# An antibody Fv against a Limosilactobacillus antitoxin

Target, an antitoxin from Limosilactobacillus (possibly one domain of it): MNKTFMSGYYQGVIEVAPASLSAAKVEELAVTMTIQHLRHAGVSITTIHDFLIDDLHADTRLVNRYINCDADQLETAQARILAGAFAG

Starting Fv, with its heavy (H:) and light (L:) chains each numbered sequentially: VH: EVQLVESGGGLVQPGGSLRLSCAASEFTVSSYIMSWVRQAPGKGLEWVSVIGRIGITGYADSVKGRFTISRDSSKNTLYLQMNSLRAEDTAVYYCARFSGQKGFQYWGQGTLVTVSS VL: DIQMTQPPSPLFASVGDRVTITCRASQSIDNYLAWYQQKPGKAPKLLIYKASILQSGVPSRFSGSGSETEFTLTISSLQPDDFATYYCQQNDSKPYTFGQGTKVEIK

Structure prediction before any mutation:
């Protein structure tokens, strides 16, 4: 999996995120979805972690919060973020 | 050796604009996270802006909406466009290569921006 | 925002002294803490990253320790080249923030 592919997915999430989300919530959504997607594609946790932090400047705090979460936990976080977009 | 050379600083009136440049050698600007950090005379360091591998940007609240970080891969150069300048923007502006794990690894020599009537 | 606090006073020391500089974060930053040295008219220079890892080319008399909210930079035997201002900085989350600096001055 090359960095162009991984970057394209992350950027795609940002571009389709609801306009009502704050920049911080858009970043949180992109981090959680990218972790889930890349893990499903067989990319190692270490590679995903280093990529998000050292190529995309995603907040280390966010990446560390989610990097060890399972799919259900990641989807729950995504649902919570998106519910906030509609509640407002 | 890694080198970063800033230019474009000078004296400008409040409300004015200025574009800073940072020429990089020995590495490709677009392959790394790049950043601007400033230091007001006699004061500490303040992060200003960051740009990542695919052009995703971040800004300090104090400059958001007024400053724009960008780069030109063909010239291997990082830019900071500064608009609506204020007296509190007076500082030496450093270009730096950033890593989320290591912080600001390499710094240029800085370029002085003075915003004064 | 994460505030980084260094005790605000010149630290007076003599060549050969063991010098300890402290830094406190307003919330946990794990070990995403860097130390920089800056001399007048010069850019900062990275000394330590990830709280304790020495940057390439930095003399071994410099060391870092701590985690979470409390961090220490130590110079085991101060040399004339070490009189400078030292900054801590967190890169756990944006905005990336620096301490106000600790100036090490000759006694």
């Amino acid at each position: 999996m090359n960095k162009t592919f991984m970057s394209g997915y992350y950027q795609g999430v940002i571009e389709v995120a609801p306009a009502s989300l704050s920049a911080a919530k858009v970043e949180e959504l992109a981090v959680t979805m990218t972790i889930q997607h890349l893990r499903h594609a067989g990319v190692s946790i270490t590679t995903i972690h280093d990529f998000l932090i050292d190529d995309l400047h995603a907040d280390t705090r966010l990446v560390n919060r989610y990097i060890n979460c399972d799919a259900d936990q990641l989807e729950t976080a995504q649902a919570r973020i998106l519910a906030g977009a509609f509640a407002g | 050796e890694v080198q970063l050379v800033e230019s474009g600083g000078g004296l400008v009136q409040p409300g004015g604009s200025l574009r800073l440049s940072c020429a990089a050698s020995e590495f490709t600007v677009s392959s790394y996270i790049m950043s601007w950090v400033r230091q007001a005379p006699g004061k500490g360091l303040e992060w200003v802006s960051v740009i990542g591998r695919i052009g995703i940007t971040g800004y300090a609240d104090s400059v958001k909406g007024r400053f724009t970080i960008s780069r030109d891969s063909s010239k291997n150069t990082l830019y900071l466009q500064m608009n609506s300048l204020r007296a509190e923007d007076t500082a030496v502006y450093y270009c730096a290569r950033f890593s989320g794990q290591k912080g600001f690894q390499y710094w240029g020599q800085g370029t002085l921006v003075t915003v004064s009537s | 925002d994460i505030q980084m606090t260094q005790p605000p006073s010149p630290l007076f020391a003599s060549v050969g002294d063991r010098v300890t500089i402290t830094c406190r974060a307003s919330q946990s930053i794990d070990n995403y803490l860097a130390w920089y040295q800056q001399k007048p008219g010069k850019a900062p220079k990275l000394l330590i990253y990830k709280a304790s890892i020495l940057q390439s080319g930095v003399p071994s008399r410099f060391s870092g320790s701590g985690s979470e909210t409390e961090f220490t930079l130590t110079i085991s035997s101060l040399q004339p080249d070490d009189f400078a201002t030292y900054y801590c900085q967190q890169n756990d989350s944006k905005p990336y923030t620096f301490g106000q600096g600790t100036k090490v001055e000759i006694k």

All structures, and all verdicts on whether a mutation strengthened, weakened or maintained binding, came from computation rather than measurement.

## CDR-H3 and CDR-L3

The first design, H:G100F in CDR-H3, was predicted to impair binding severely against the starting Fv, which served as the baseline. The glycine backbone had hydrogen-bonded to D54 (residues without a prefix are the target's), whereas the variant could not be placed reliably on the target. A phenyl ring may have crowded this close approach, or the loop may have needed glycine's conformational freedom.

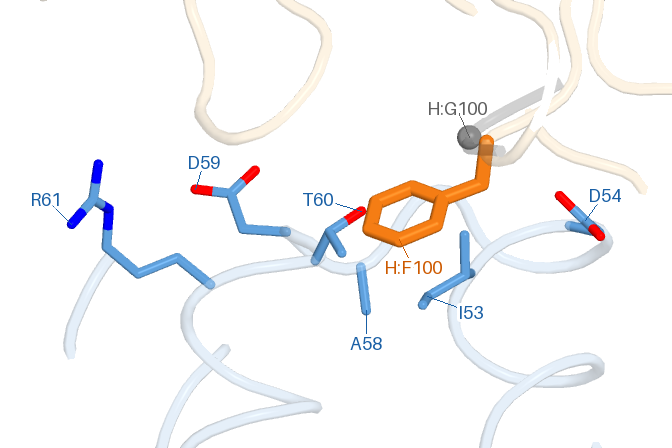
H:G100F laid onto the baseline pose near I53, D54 and A58 to R61, with the old side chain gray, the new one orange and target residues blue. Here and below, any dashes link polar atoms that lie close in one sampled model; the discussion ignores those that don't recur across predictions.

L:Y96N, in CDR-L3, was also predicted to impair binding greatly. The tyrosine had only grazed H57, yet the asparagine design had no dependable binding mode. So slight a contact did not explain the result; perhaps the ring supported the surrounding loops.

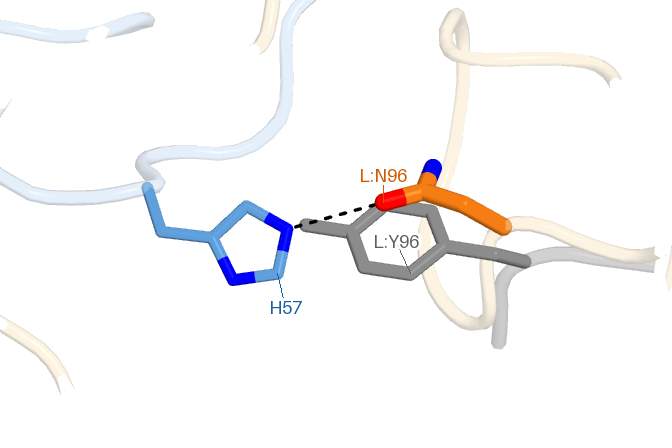
L:Y96N beside target H57.

## CDR-H1 and CDR-H2

With H:I33T, predicted binding was badly impaired. This CDR-H1 isoleucine had rested against D54, D55 and H57, and the complex became uncertain without it. Threonine keeps the branched shape but is smaller and more polar, suggesting that nonpolar bulk mattered even against this acidic stretch.

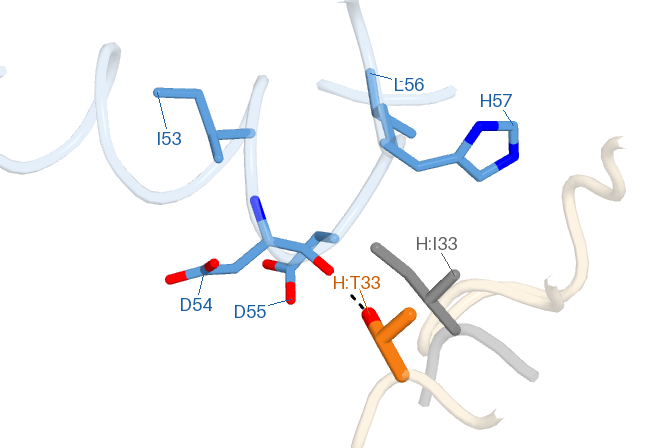
H:I33T with the target segment from I53 to H57.

H:I54S, in CDR-H2, was predicted to impair binding sharply. Isoleucine had lain against the helical residues S7, Q11 and L56, while the serine design found no convincing placement. Either the lost packing or the introduction of a hydroxyl without a good partner could have been responsible.

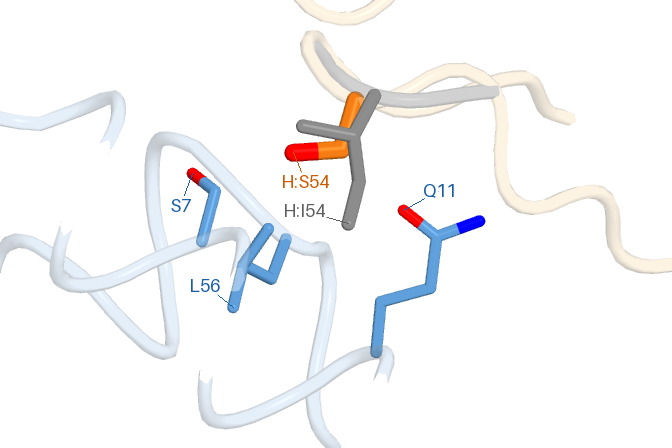
H:I54S laid onto the baseline pose near S7, Q11 and L56.

Back in CDR-H1, H:I33G was predicted to impair binding heavily. It removed the entire side chain that had met D54, D55 and H57, and no reliable complex emerged. Together with the threonine result, this suggested that the position needed a substantial hydrophobic group.

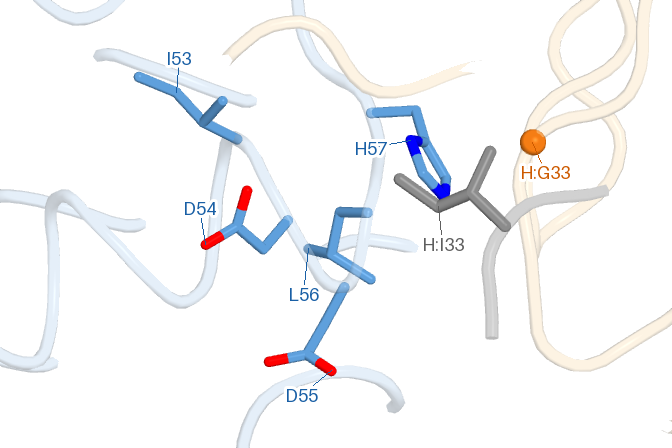
H:I33G with target residues I53, D54, D55, L56 and H57.

## Side chains facing the acidic residues

For L:K94A, in CDR-L3, the prediction was a large impairment of binding. Lysine had formed salt bridges with E27 and D59 and hydrogen bonds with the side chain and backbone of H57, while its own backbone bonded to D59. The alanine design's position was unresolved. A methyl group offers neither the reach nor the charge to tie these residues together, which probably accounted for the loss.

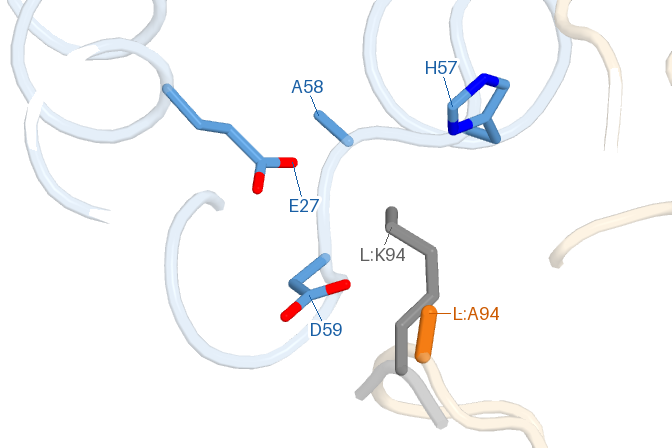
L:K94A laid onto the baseline pose near E27, H57, A58 and D59.

H:R53Q, in CDR-H2, was predicted to impair binding drastically. Arginine had lain against K3 and D55, engaging the latter through both a salt bridge and a backbone-to-backbone hydrogen bond. Glutamine removed a positive charge from beside K3, but gave no trustworthy pose. The attraction to D55 apparently outweighed any repulsion from the lysine.

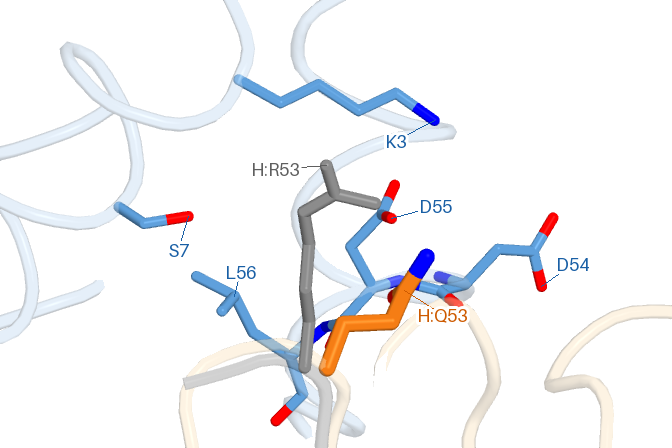
H:R53Q laid onto the baseline pose near K3, S7, D54, D55 and L56.

Predicted binding was likewise severely impaired by H:Q101L in CDR-H3. Glutamine had hydrogen-bonded to D50 and D54, also touching D54 and bonding to it through the backbone. The leucine design could not be positioned with confidence. Its side chain cannot donate hydrogen bonds, so it would probably have covered the carboxylates without satisfying them.

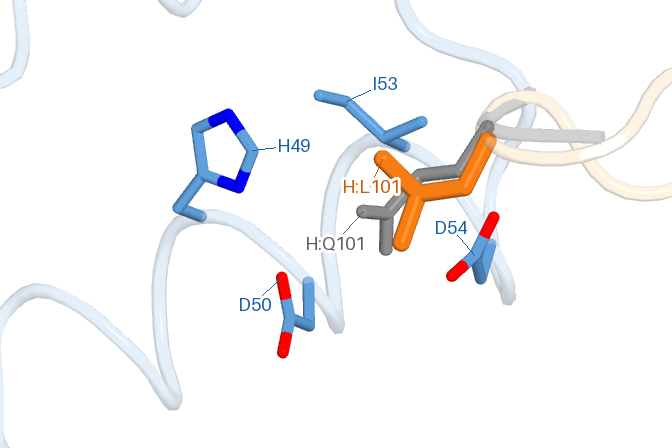
H:Q101L laid onto the baseline pose near H49, D50, I53 and D54.

## CDR-H2 around H57

H:V50H was predicted to impair binding by a wide margin. Valine had supplied a small nonpolar surface against H57, and with histidine the binding mode was uncertain. The larger, polar ring may have intruded on the space that H57 occupied.

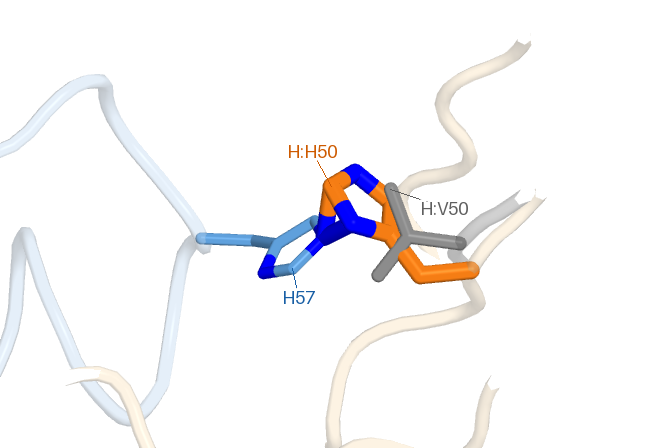
H:V50H beside target H57.

At the same position, H:V50T was predicted to impair binding greatly too. Threonine nearly matches valine in shape, exchanging a methyl for a hydroxyl, yet a well-defined complex with the H57 contact was not recovered. Crowding alone therefore seemed insufficient to explain both variants; their added polarity was the common feature.

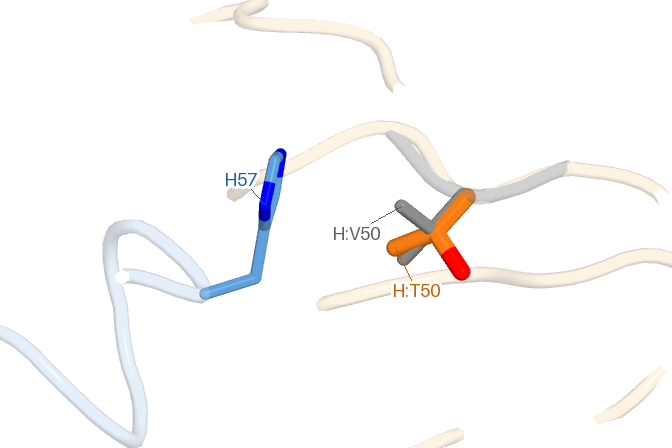
H:V50T laid onto the baseline pose beside H57.

H:I56N was predicted to improve binding. Isoleucine had leaned on Y10, with only its backbone hydrogen-bonding to H57. Asparagine kept that bond, packed against H57, and added side-chain hydrogen bonds to H57 and the backbone of L56. Its amide appeared to suit the polar groups where this target helix gives way to a loop. Elsewhere, H:I54 picked up contact with Y10, H:Q101 met I53, and H:G100 gained a backbone-to-backbone hydrogen bond with I53. This design became the baseline.

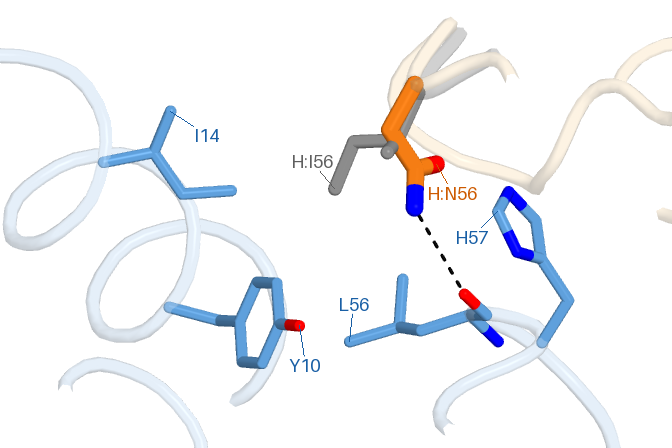
H:I56N with target residues Y10, I14, L56 and H57.

From that baseline, H:N56T was predicted to impair binding strongly. Threonine still bonded to H57 through side chain and backbone, but lost the packing against it and the bond to the L56 backbone. The bond between H:G100 and I53 also disappeared. Polarity alone was evidently not enough: asparagine's longer, planar amide probably reached partners that threonine could not. H:N56 stayed.

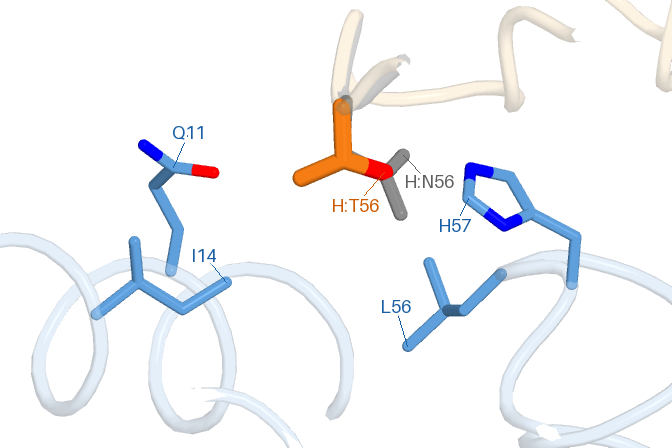
H:N56T with target residues Q11, I14, L56 and H57.

## The heavy chain against the target helices

H:S99H, in CDR-H3, was predicted to leave binding essentially unchanged. Serine's hydrogen bond to D54 gave way to packing by the histidine ring, and neighbouring H:G100 lost its backbone bonds to I53 and D54. The added contact surface may have offset those losses. With no advantage, the mutation was not kept.

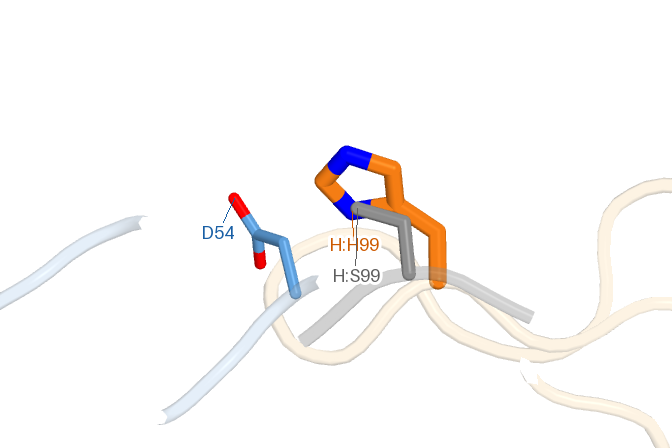
H:S99H beside target D54.

An improvement in binding was predicted for H:I54A, in CDR-H2. Isoleucine had contacted S7, Y10, Q11 and L56, whereas alanine touched only S7. H:Q101 also lost contact with I53, while L:D92 gained side-chain and backbone hydrogen bonds to T60. The smaller group may have let the Fv settle differently, since its own contacts did not explain the gain. Serine had fared far worse here, possibly because of its hydroxyl, but it was tried before H:I56N, so the comparison was imperfect. H:I54A joined the baseline.

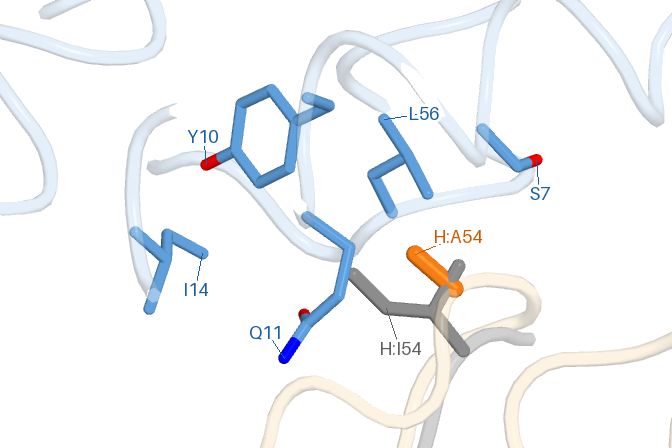
H:I54A with target residues S7, Y10, Q11, I14 and L56.

## The light chain at T60 and R61

L:Y32H, in CDR-L1, was predicted to improve binding further. Both rings lay against T60. The new design lacked the bond from H:G100 to I53 and the recently acquired bonds from L:D92 to T60, so the contacts offered no clear reason for the improvement. A smaller ring may simply have fitted better beside the helix. The mutation was carried forward.

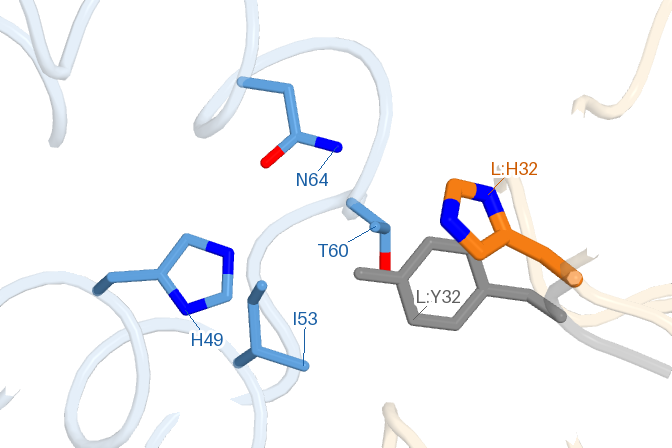
L:Y32H with target residues H49, I53, T60 and N64.

With L:D92Y, in CDR-L3, predicted binding held about steady. Aspartate had touched R61 and formed a salt bridge with it; tyrosine gave up the bridge but lay against both T60 and R61. The backbone-to-backbone hydrogen bonds to those residues survived, and L:S93 exchanged its packing against D59 for a hydrogen bond. The preserved backbone pairing and broader contact plausibly compensated for the lost charge. The baseline kept aspartate.

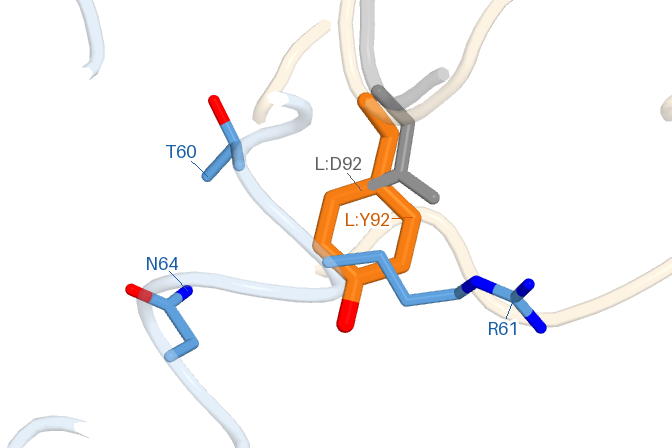
L:D92Y with target residues T60, R61 and N64.

## The interface as a whole

The best design carried H:I54A+H:I56N+L:Y32H. It was predicted to improve binding greatly over the starting Fv, and its interface was modelled with confidence.

Final sequence: VH: EVQLVESGGGLVQPGGSLRLSCAASEFTVSSYIMSWVRQAPGKGLEWVSVIGRAGNTGYADSVKGRFTISRDSSKNTLYLQMNSLRAEDTAVYYCARFSGQKGFQYWGQGTLVTVSS VL: DIQMTQPPSPLFASVGDRVTITCRASQSIDNHLAWYQQKPGKAPKLLIYKASILQSGVPSRFSGSGSETEFTLTISSLQPDDFATYYCQQNDSKPYTFGQGTKVEIK

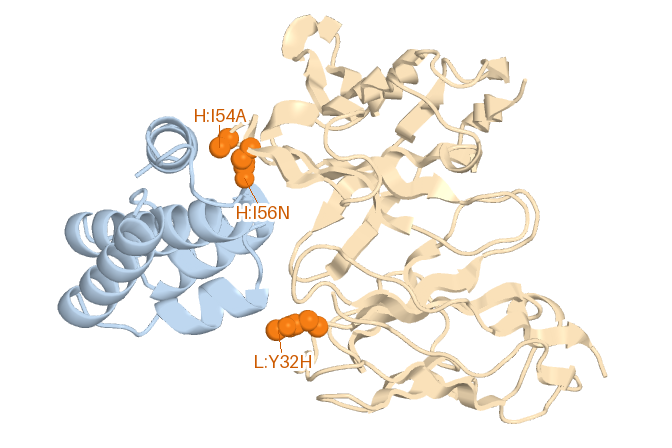
The whole final complex, with the target pale blue, the binder pale orange and side chains that differ from the start shown as orange spheres.

The predictions favored a binder centred on the target stretch from D50 to R61, with complementary partners for its acidic residues. These were a long cation at L:K94 for E27 and D59, another at H:R53 for D55, and a hydrogen-bonding amide at H:Q101 for D50 and D54. Around H57, they favored nonpolar packing from H:I33 and H:V50, together with an amide at H:N56 that could also reach the L56 backbone. Glycine at H:G100 and tyrosine at L:Y96 were worth retaining despite their modest direct contacts.

Toward the edges, smaller side chains were preferred: H:A54 against S7, once H:N56 was present, and L:H32 against T60. H:S99 and L:D92 each tolerated an aromatic replacement, with the latter position keeping its backbone pairing to T60 and R61. The changes the predictions advised against were removing the charged or amide partners of the acidic residues, shrinking H:I33 or L:Y96, adding bulk at H:G100, and putting polar groups at H:I33 or H:V50. Serine in place of H:I54 and threonine in place of H:N56 were also disfavored.